Researcher: The target is 5-formyltetrahydrofolate cyclo-ligase from Clostridiaceae: MIDKKELREKSMVKRDGLSKDKINEYDGNIFERVIESKYYKEANCIFIFVSYKSEVHTHEIIKRALKDNKRVCVPKIISLKDGMEVIEIKSFSELKPGEKGILEPVDFSRKVDPMEIDIVFTPGLAFDNKGGRLGYGGGFYDKFFKRLKKDTPKVGLAYSFQIVDFVPMYEWDVRINDIIVNE

The starting minibinder is: MDELFERFLAAASSEEDRERLRSYRRQMPPRLFEAALRFASAMEFPAEQFIDFLDGLRYGIGRDRFEALESQ

Modeller: Nothing here is measured in a lab: every structure and effect is a computed prediction.

Researcher: The first candidate is Arg58Asp. In the binder's fourth helix, Arg58 pairs with the target's Glu9 but lies near its positive Lys5.

Modeller: It is predicted to be neutral, so the starting design remains the current lead. Asp58 pairs with Lys5 instead, probably trading one salt bridge for another.

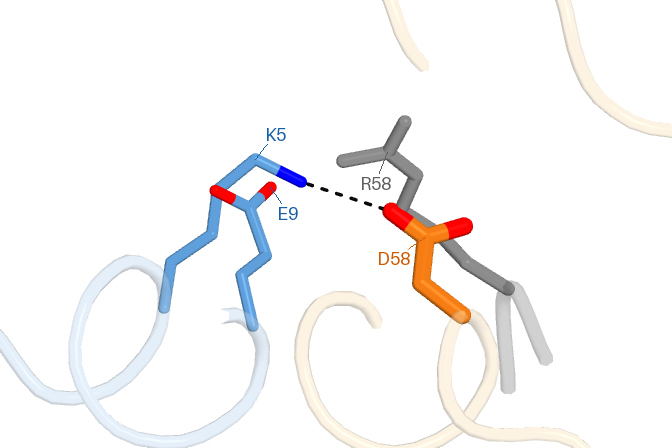
Arg58Asp beside target Lys5 and Glu9, with the old side chain gray, the new one orange and target residues blue. Each close-up shows one of several predicted models, with close polar atoms joined by dashes; the text follows the consensus of the predictions, so the two can differ.

Researcher: What about Asp55Glu, in the same helix? Asp55 rests against the target's Lys5.

Modeller: The prediction is essentially unchanged. The longer acid keeps that contact but approaches the target's negative Glu9, which may cancel any benefit.

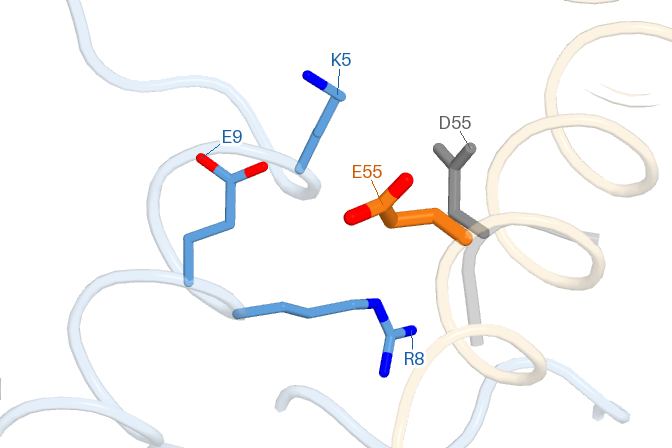
Asp55Glu with target Lys5, Arg8 and Glu9.

Researcher: And Gly56Glu? The glycine only grazes the target's Arg8 and Tyr136.

Modeller: Neutral again in the prediction. Glu56 leans on both and forms a salt bridge with Arg8, so added contacts alone don't guarantee progress.

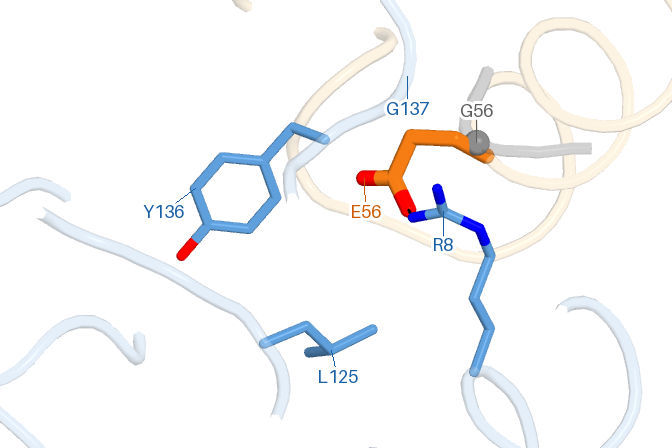
Gly56Glu with target Arg8, Tyr136 and Gly137.

Researcher: Phe39Tyr changes a ring in the third helix that lies against the target's Leu80 and Phe140.

Modeller: It is predicted to be beneficial and becomes the current lead. Tyr39 keeps both contacts and hydrogen-bonds to the backbone of target Gly138. The added hydroxyl probably anchors a ring that already fits.

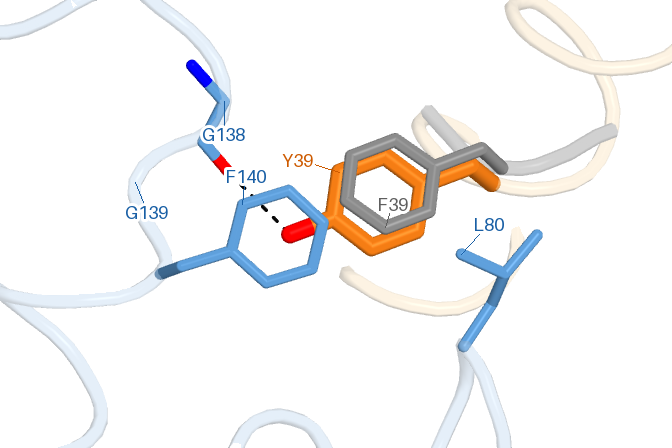
Phe39Tyr with target Leu80, Gly138 and Phe140.

Researcher: How does Gln49Arg fare? Gln49, in the fourth helix, sits against the target's Trp172.

Modeller: It comes out ahead in the prediction and is carried forward. Arg49 has the same partner, so the contacts don't explain the gain, though arginine's flat, charged tip often stacks well on tryptophan.

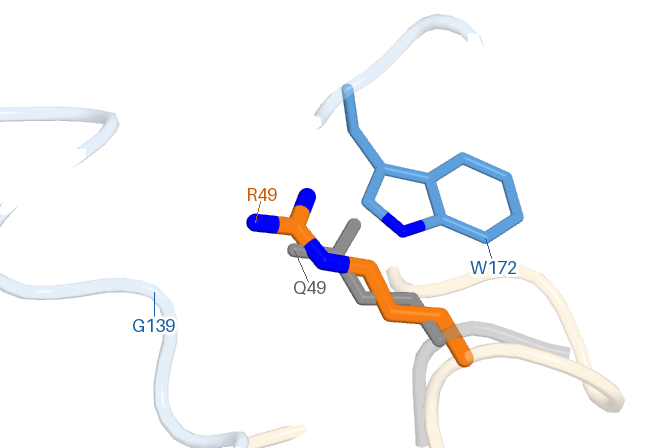
Gln49Arg with target Gly139 and Trp172.

Researcher: Ile61Gly removes a fifth-helix side chain nestled among the target's Tyr52, Lys53, Glu55 and Tyr136.

Modeller: This candidate is less likely to bind, by the model. Glycine only brushes the two tyrosines, and the lost packing plausibly costs it in this setting.

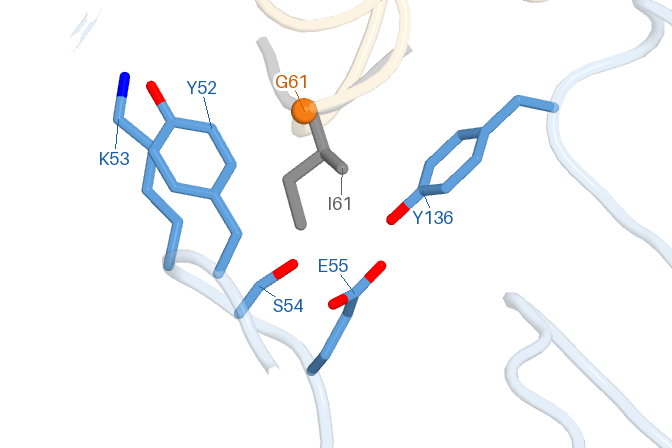
Ile61Gly with target Tyr52, Lys53, Glu55 and Tyr136.

Researcher: And Ile61Arg, among those same target residues?

Modeller: It falls far behind in the prediction. Arg61 keeps those contacts and adds hydrogen bonds to target Ser54 and Tyr136. The contact pattern doesn't account for the drop, but a long, positive side chain may be awkward beside Lys53.

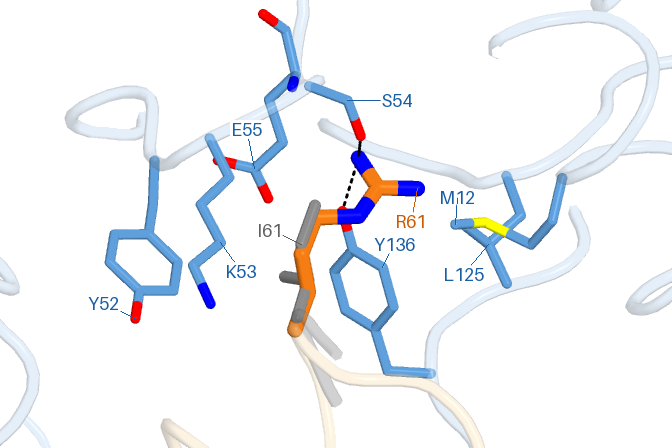
Ile61Arg with target Tyr52, Lys53, Ser54, Glu55 and Tyr136.

Researcher: Take Tyr39Phe + Arg49Gln + Arg58Pro + Glu70Leu. On the target, Tyr39 bonds to Gly138, Arg49 meets Trp172, Arg58 pairs with Glu9, and Glu70 grazes Leu80.

Modeller: The set is predicted to be strongly deleterious. The Gly138 bond disappears, and neither Pro58 nor Leu70 holds a target contact. It undoes both earlier gains and puts proline in a helix, so the blame can't be apportioned.

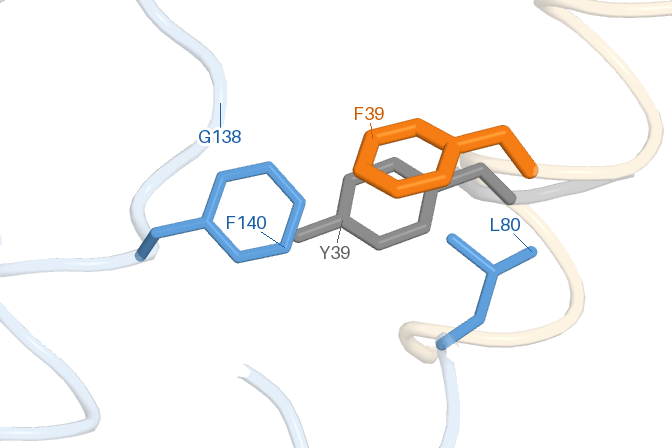
Tyr39Phe with target Leu80, Gly138 and Phe140.

Researcher: What of Phe53Glu? This fourth-helix ring lies over the target's Gly137 and Gly138.

Modeller: It comes out behind in the prediction. Glu53 hydrogen-bonds to the target backbone at Gly138 and Gly139, while the binder's Tyr39 loses its Gly138 bond. That glycine loop seems to prefer a flat, nonpolar cover here.

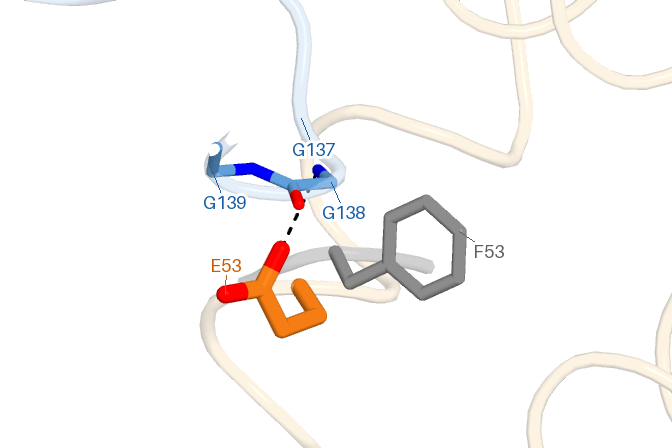
Phe53Glu with target Gly137, Gly138 and Gly139.

Researcher: Next is Arg20Ala + Gly60Pro + Ile61Gly + Glu70Ile. Arg20 is near the target's like-charged Lys5, Gly60 has no stable partner, Ile61 sits between target Tyr52 and Tyr136, and Glu70 grazes target Leu80.

Modeller: This candidate is more likely to bind, by the model, and becomes the current lead. Pro60 meets target Lys53, and the binder's Tyr59 reaches target Tyr136. Ala20 and Ile70 make no lasting contact. Less repulsion and a proline steadying the fifth helix's start may help, but neither is isolated. Ile61Gly was unfavorable alone, so its companions either offset it or change its effect.

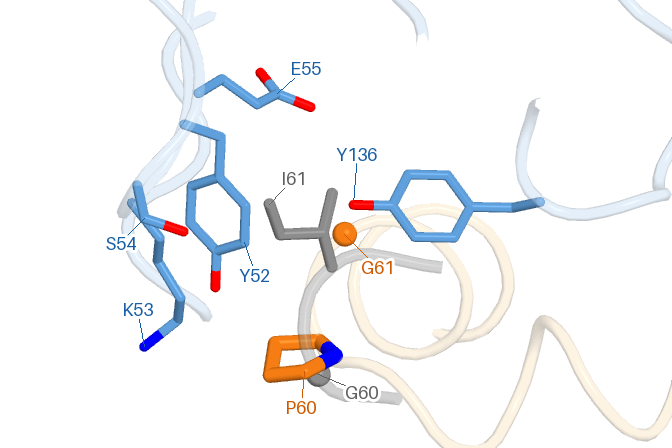
Ile61Gly and Gly60Pro with target Tyr52, Lys53 and Tyr136.

Researcher: Consider Tyr39His + Asp55Ser + Arg58Gln + Asp64Tyr. On the target, Tyr39 bonds to Gly138, Asp55 now pairs with Arg8, Arg58 is near Lys5, and Asp64 hydrogen-bonds to Tyr52.

Modeller: The prediction puts it far behind. His39 keeps the backbone bond, but Ser55 offers Arg8 only a hydrogen bond, Gln58 loses touch, and Tyr64 packs without bonding to Tyr52. Removing two acids facing positive target residues may contribute.

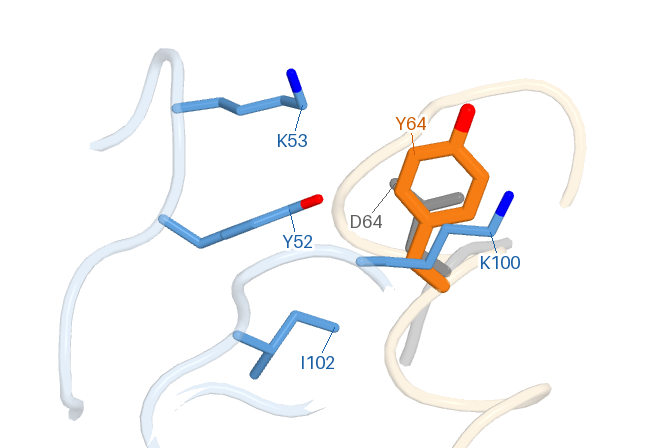
Asp64Tyr with target Tyr52, Lys53 and Lys100.

Researcher: And Phe50Leu? The binder's Phe50, in the fourth helix, has no regular target contact.

Modeller: It is predicted to be neutral and isn't kept. Leu50 also stays clear of the target, and either hydrophobic residue apparently serves.

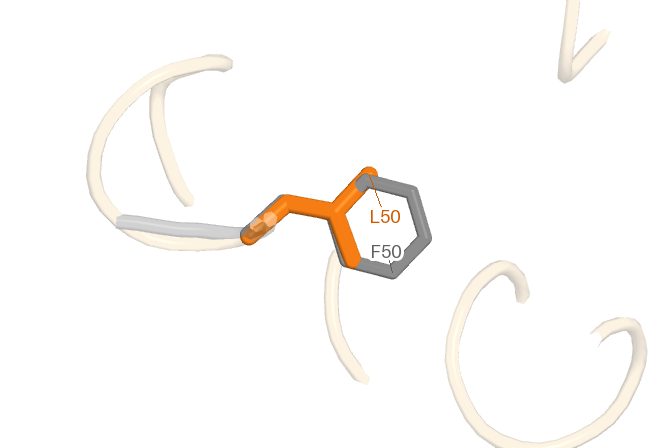
Phe50Leu, with no target residue close enough to draw.

Researcher: Gly61Arg + Gly62Glu + Arg65Glu + Glu67Leu alters the fifth helix. Both glycines skim target Tyr136. Arg65 bonds to the target's Val50 backbone and Glu55, and Glu67 pairs with its Lys100.

Modeller: It is much less likely to bind, by the model. Arg61 takes over Val50 and Glu55, but Glu65 and Leu67 form no salt bridges. Glu62 bonds to target Gly138, which the binder's Tyr39 releases. The substitute bonds may not make up for the disrupted ones.

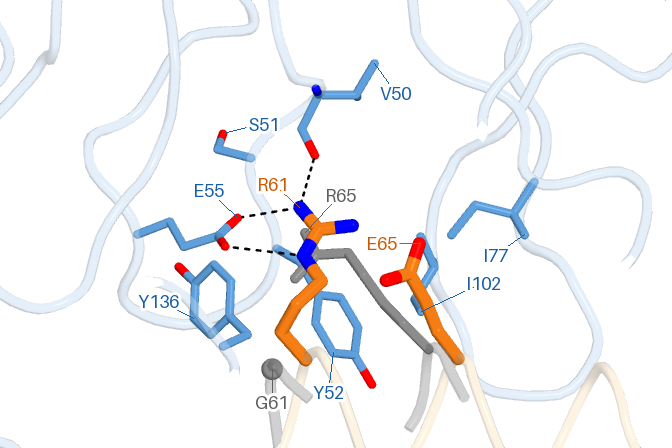
Arg65Glu and Gly61Arg with target Val50, Tyr52, Glu55 and Ile102.

Researcher: How about Ala11Asp + Asp55Glu + Asp64Glu + Glu67Arg? Ala11 has no target partner, while the acids engage the target's Arg8, Tyr52 and Lys100, respectively.

Modeller: Together they are predicted to be deleterious. Asp11 remains out of contact, and both salt bridges and the Tyr52 hydrogen bond vanish. Side-chain length may matter as well as charge, although Asp55Glu alone was neutral earlier.

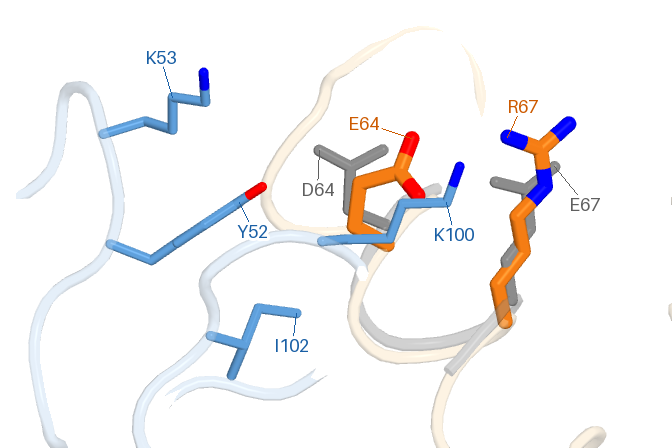
Asp64Glu and Glu67Arg with target Tyr52, Lys100 and Ile102.

Researcher: Then Phe53Tyr + Leu57Tyr + Gly61Phe + Arg65His? On the target, Phe53 covers Gly137 and Gly138, Leu57 and Gly61 skim Tyr136, and Arg65 holds Val50 and Glu55.

Modeller: This one lands far behind in the prediction. Phe61 packs widely and Tyr53 reaches target Leu80, but Tyr57 makes no stable contact and His65 loses both polar bonds. The binder's Tyr39 also leaves target Gly138 and Phe140, perhaps through crowding.

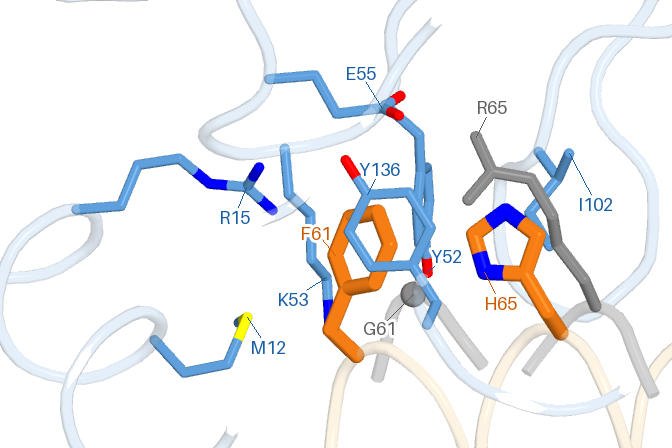
Arg65His and Gly61Phe with target Tyr52, Glu55, Ile102 and Tyr136.

Researcher: What does Leu57Tyr do alone, given how lightly this fourth-helix leucine touches target Tyr136?

Modeller: It is predicted to be severely deleterious. Tyr57 finds no partner, the binder's Tyr39 loses packing against target Gly138 and Phe140, and its Pro46 leaves target Trp172. The larger ring may distort the binder itself, and could explain much of the previous candidate's drop.

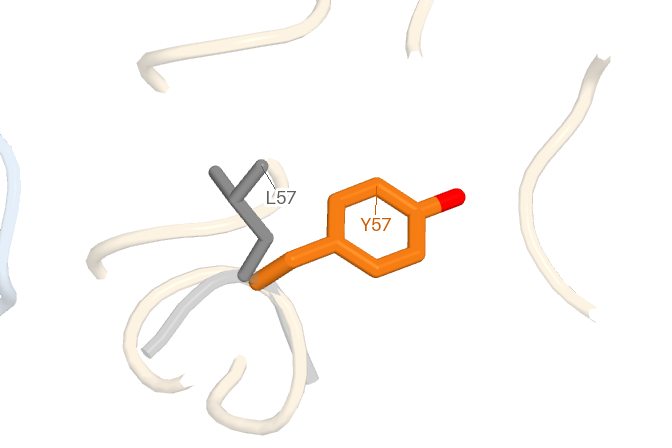
Leu57Tyr, with no target residue near enough to show.

Researcher: Take Pro46Val + Glu48Lys + Leu57Phe + Leu69Met. On the target, Pro46 meets Trp172, Glu48 hydrogen-bonds to Tyr170, Leu57 skims Tyr136, and Leu69 contacts Ile77, Leu80 and Phe140.

Modeller: It is less likely to bind, by the model. Val46 and Met69 preserve their contacts, but Lys48 loses the hydrogen bond and Phe57 has no partner. The missing bond or another ring at 57 could be responsible.

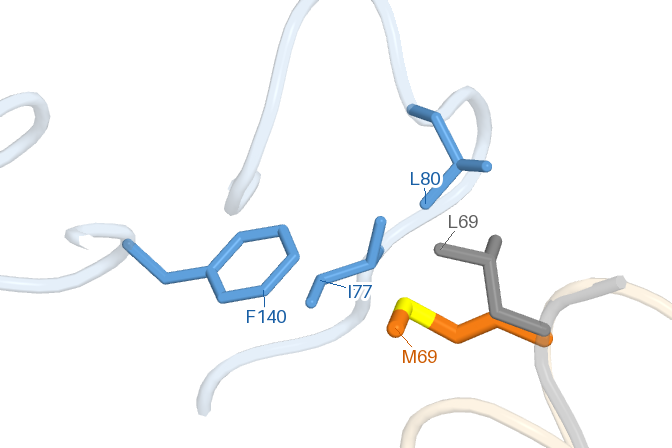
Leu69Met with target Ile77, Leu80 and Phe140.

Researcher: And Arg58Pro by itself? Arg58 sits near the target's like-charged Lys5.

Modeller: It comes out far behind in the prediction, despite removing that repulsion. Pro58 contacts nothing steadily, the binder's Glu48 loses target Tyr170, and its Asp52 stops packing against target Lys4. Since aspartate was tolerated here, proline probably disturbs the helix backbone.

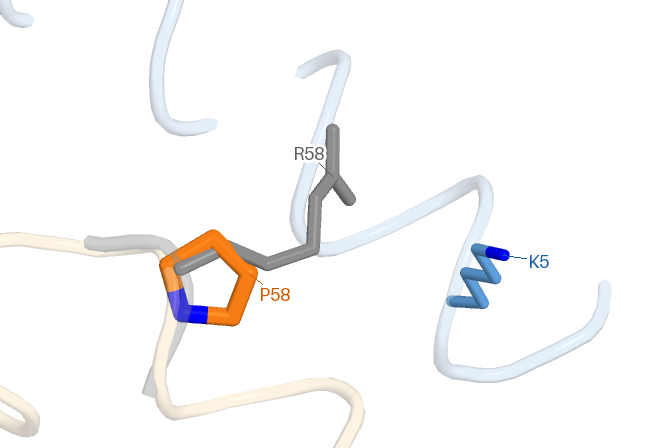
Arg58Pro with target Lys5.

Researcher: Which design is best overall?

Modeller: The one carrying Arg20Ala + Phe39Tyr + Gln49Arg + Gly60Pro + Ile61Gly + Glu70Ile. It is far ahead of the start in the prediction, with a confidently modelled interface: MDELFERFLAAASSEEDREALRSYRRQMPPRLFEAALRYASAMEFPAERFIDFLDGLRYPGGRDRFEALISQ

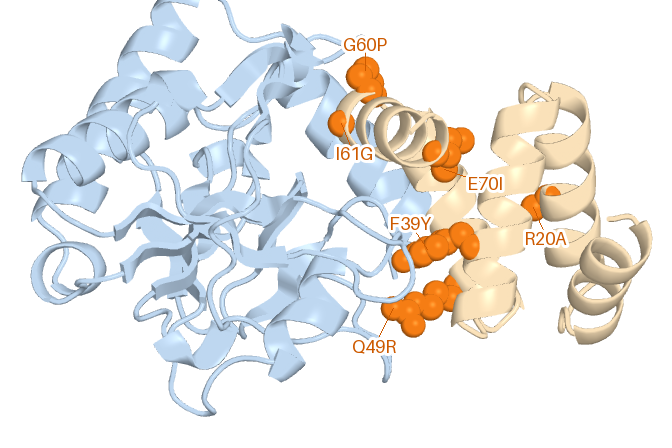
The final complex, with the target pale blue, the binder pale orange and side chains that differ from the start as orange spheres.

Researcher: What does this target want from a binder?

Modeller: The predictions favor rings at the target's glycine loop: tyrosine at binder position 39, bonding to Gly138 beside Leu80 and Phe140, and phenylalanine at 53. They also favor arginine at 49, against target Trp172.

Other features have only indirect support. The binder's Asp52 and Asp55 face target Lys4, Lys5 and Arg8, and its Leu69 fills a hydrophobic patch. Binder Glu48, Asp64, Arg65 and Glu67 bond to target Tyr170, Tyr52, Glu55 and Lys100, respectively. Pro60 and Gly61 are favored only as part of a combination.

The predictions argue against an acid at binder position 53, a ring at 57, proline at 58 and arginine at 61. New hydrogen bonds or salt bridges tend not to pay when they come at the expense of Tyr39's hold on the target.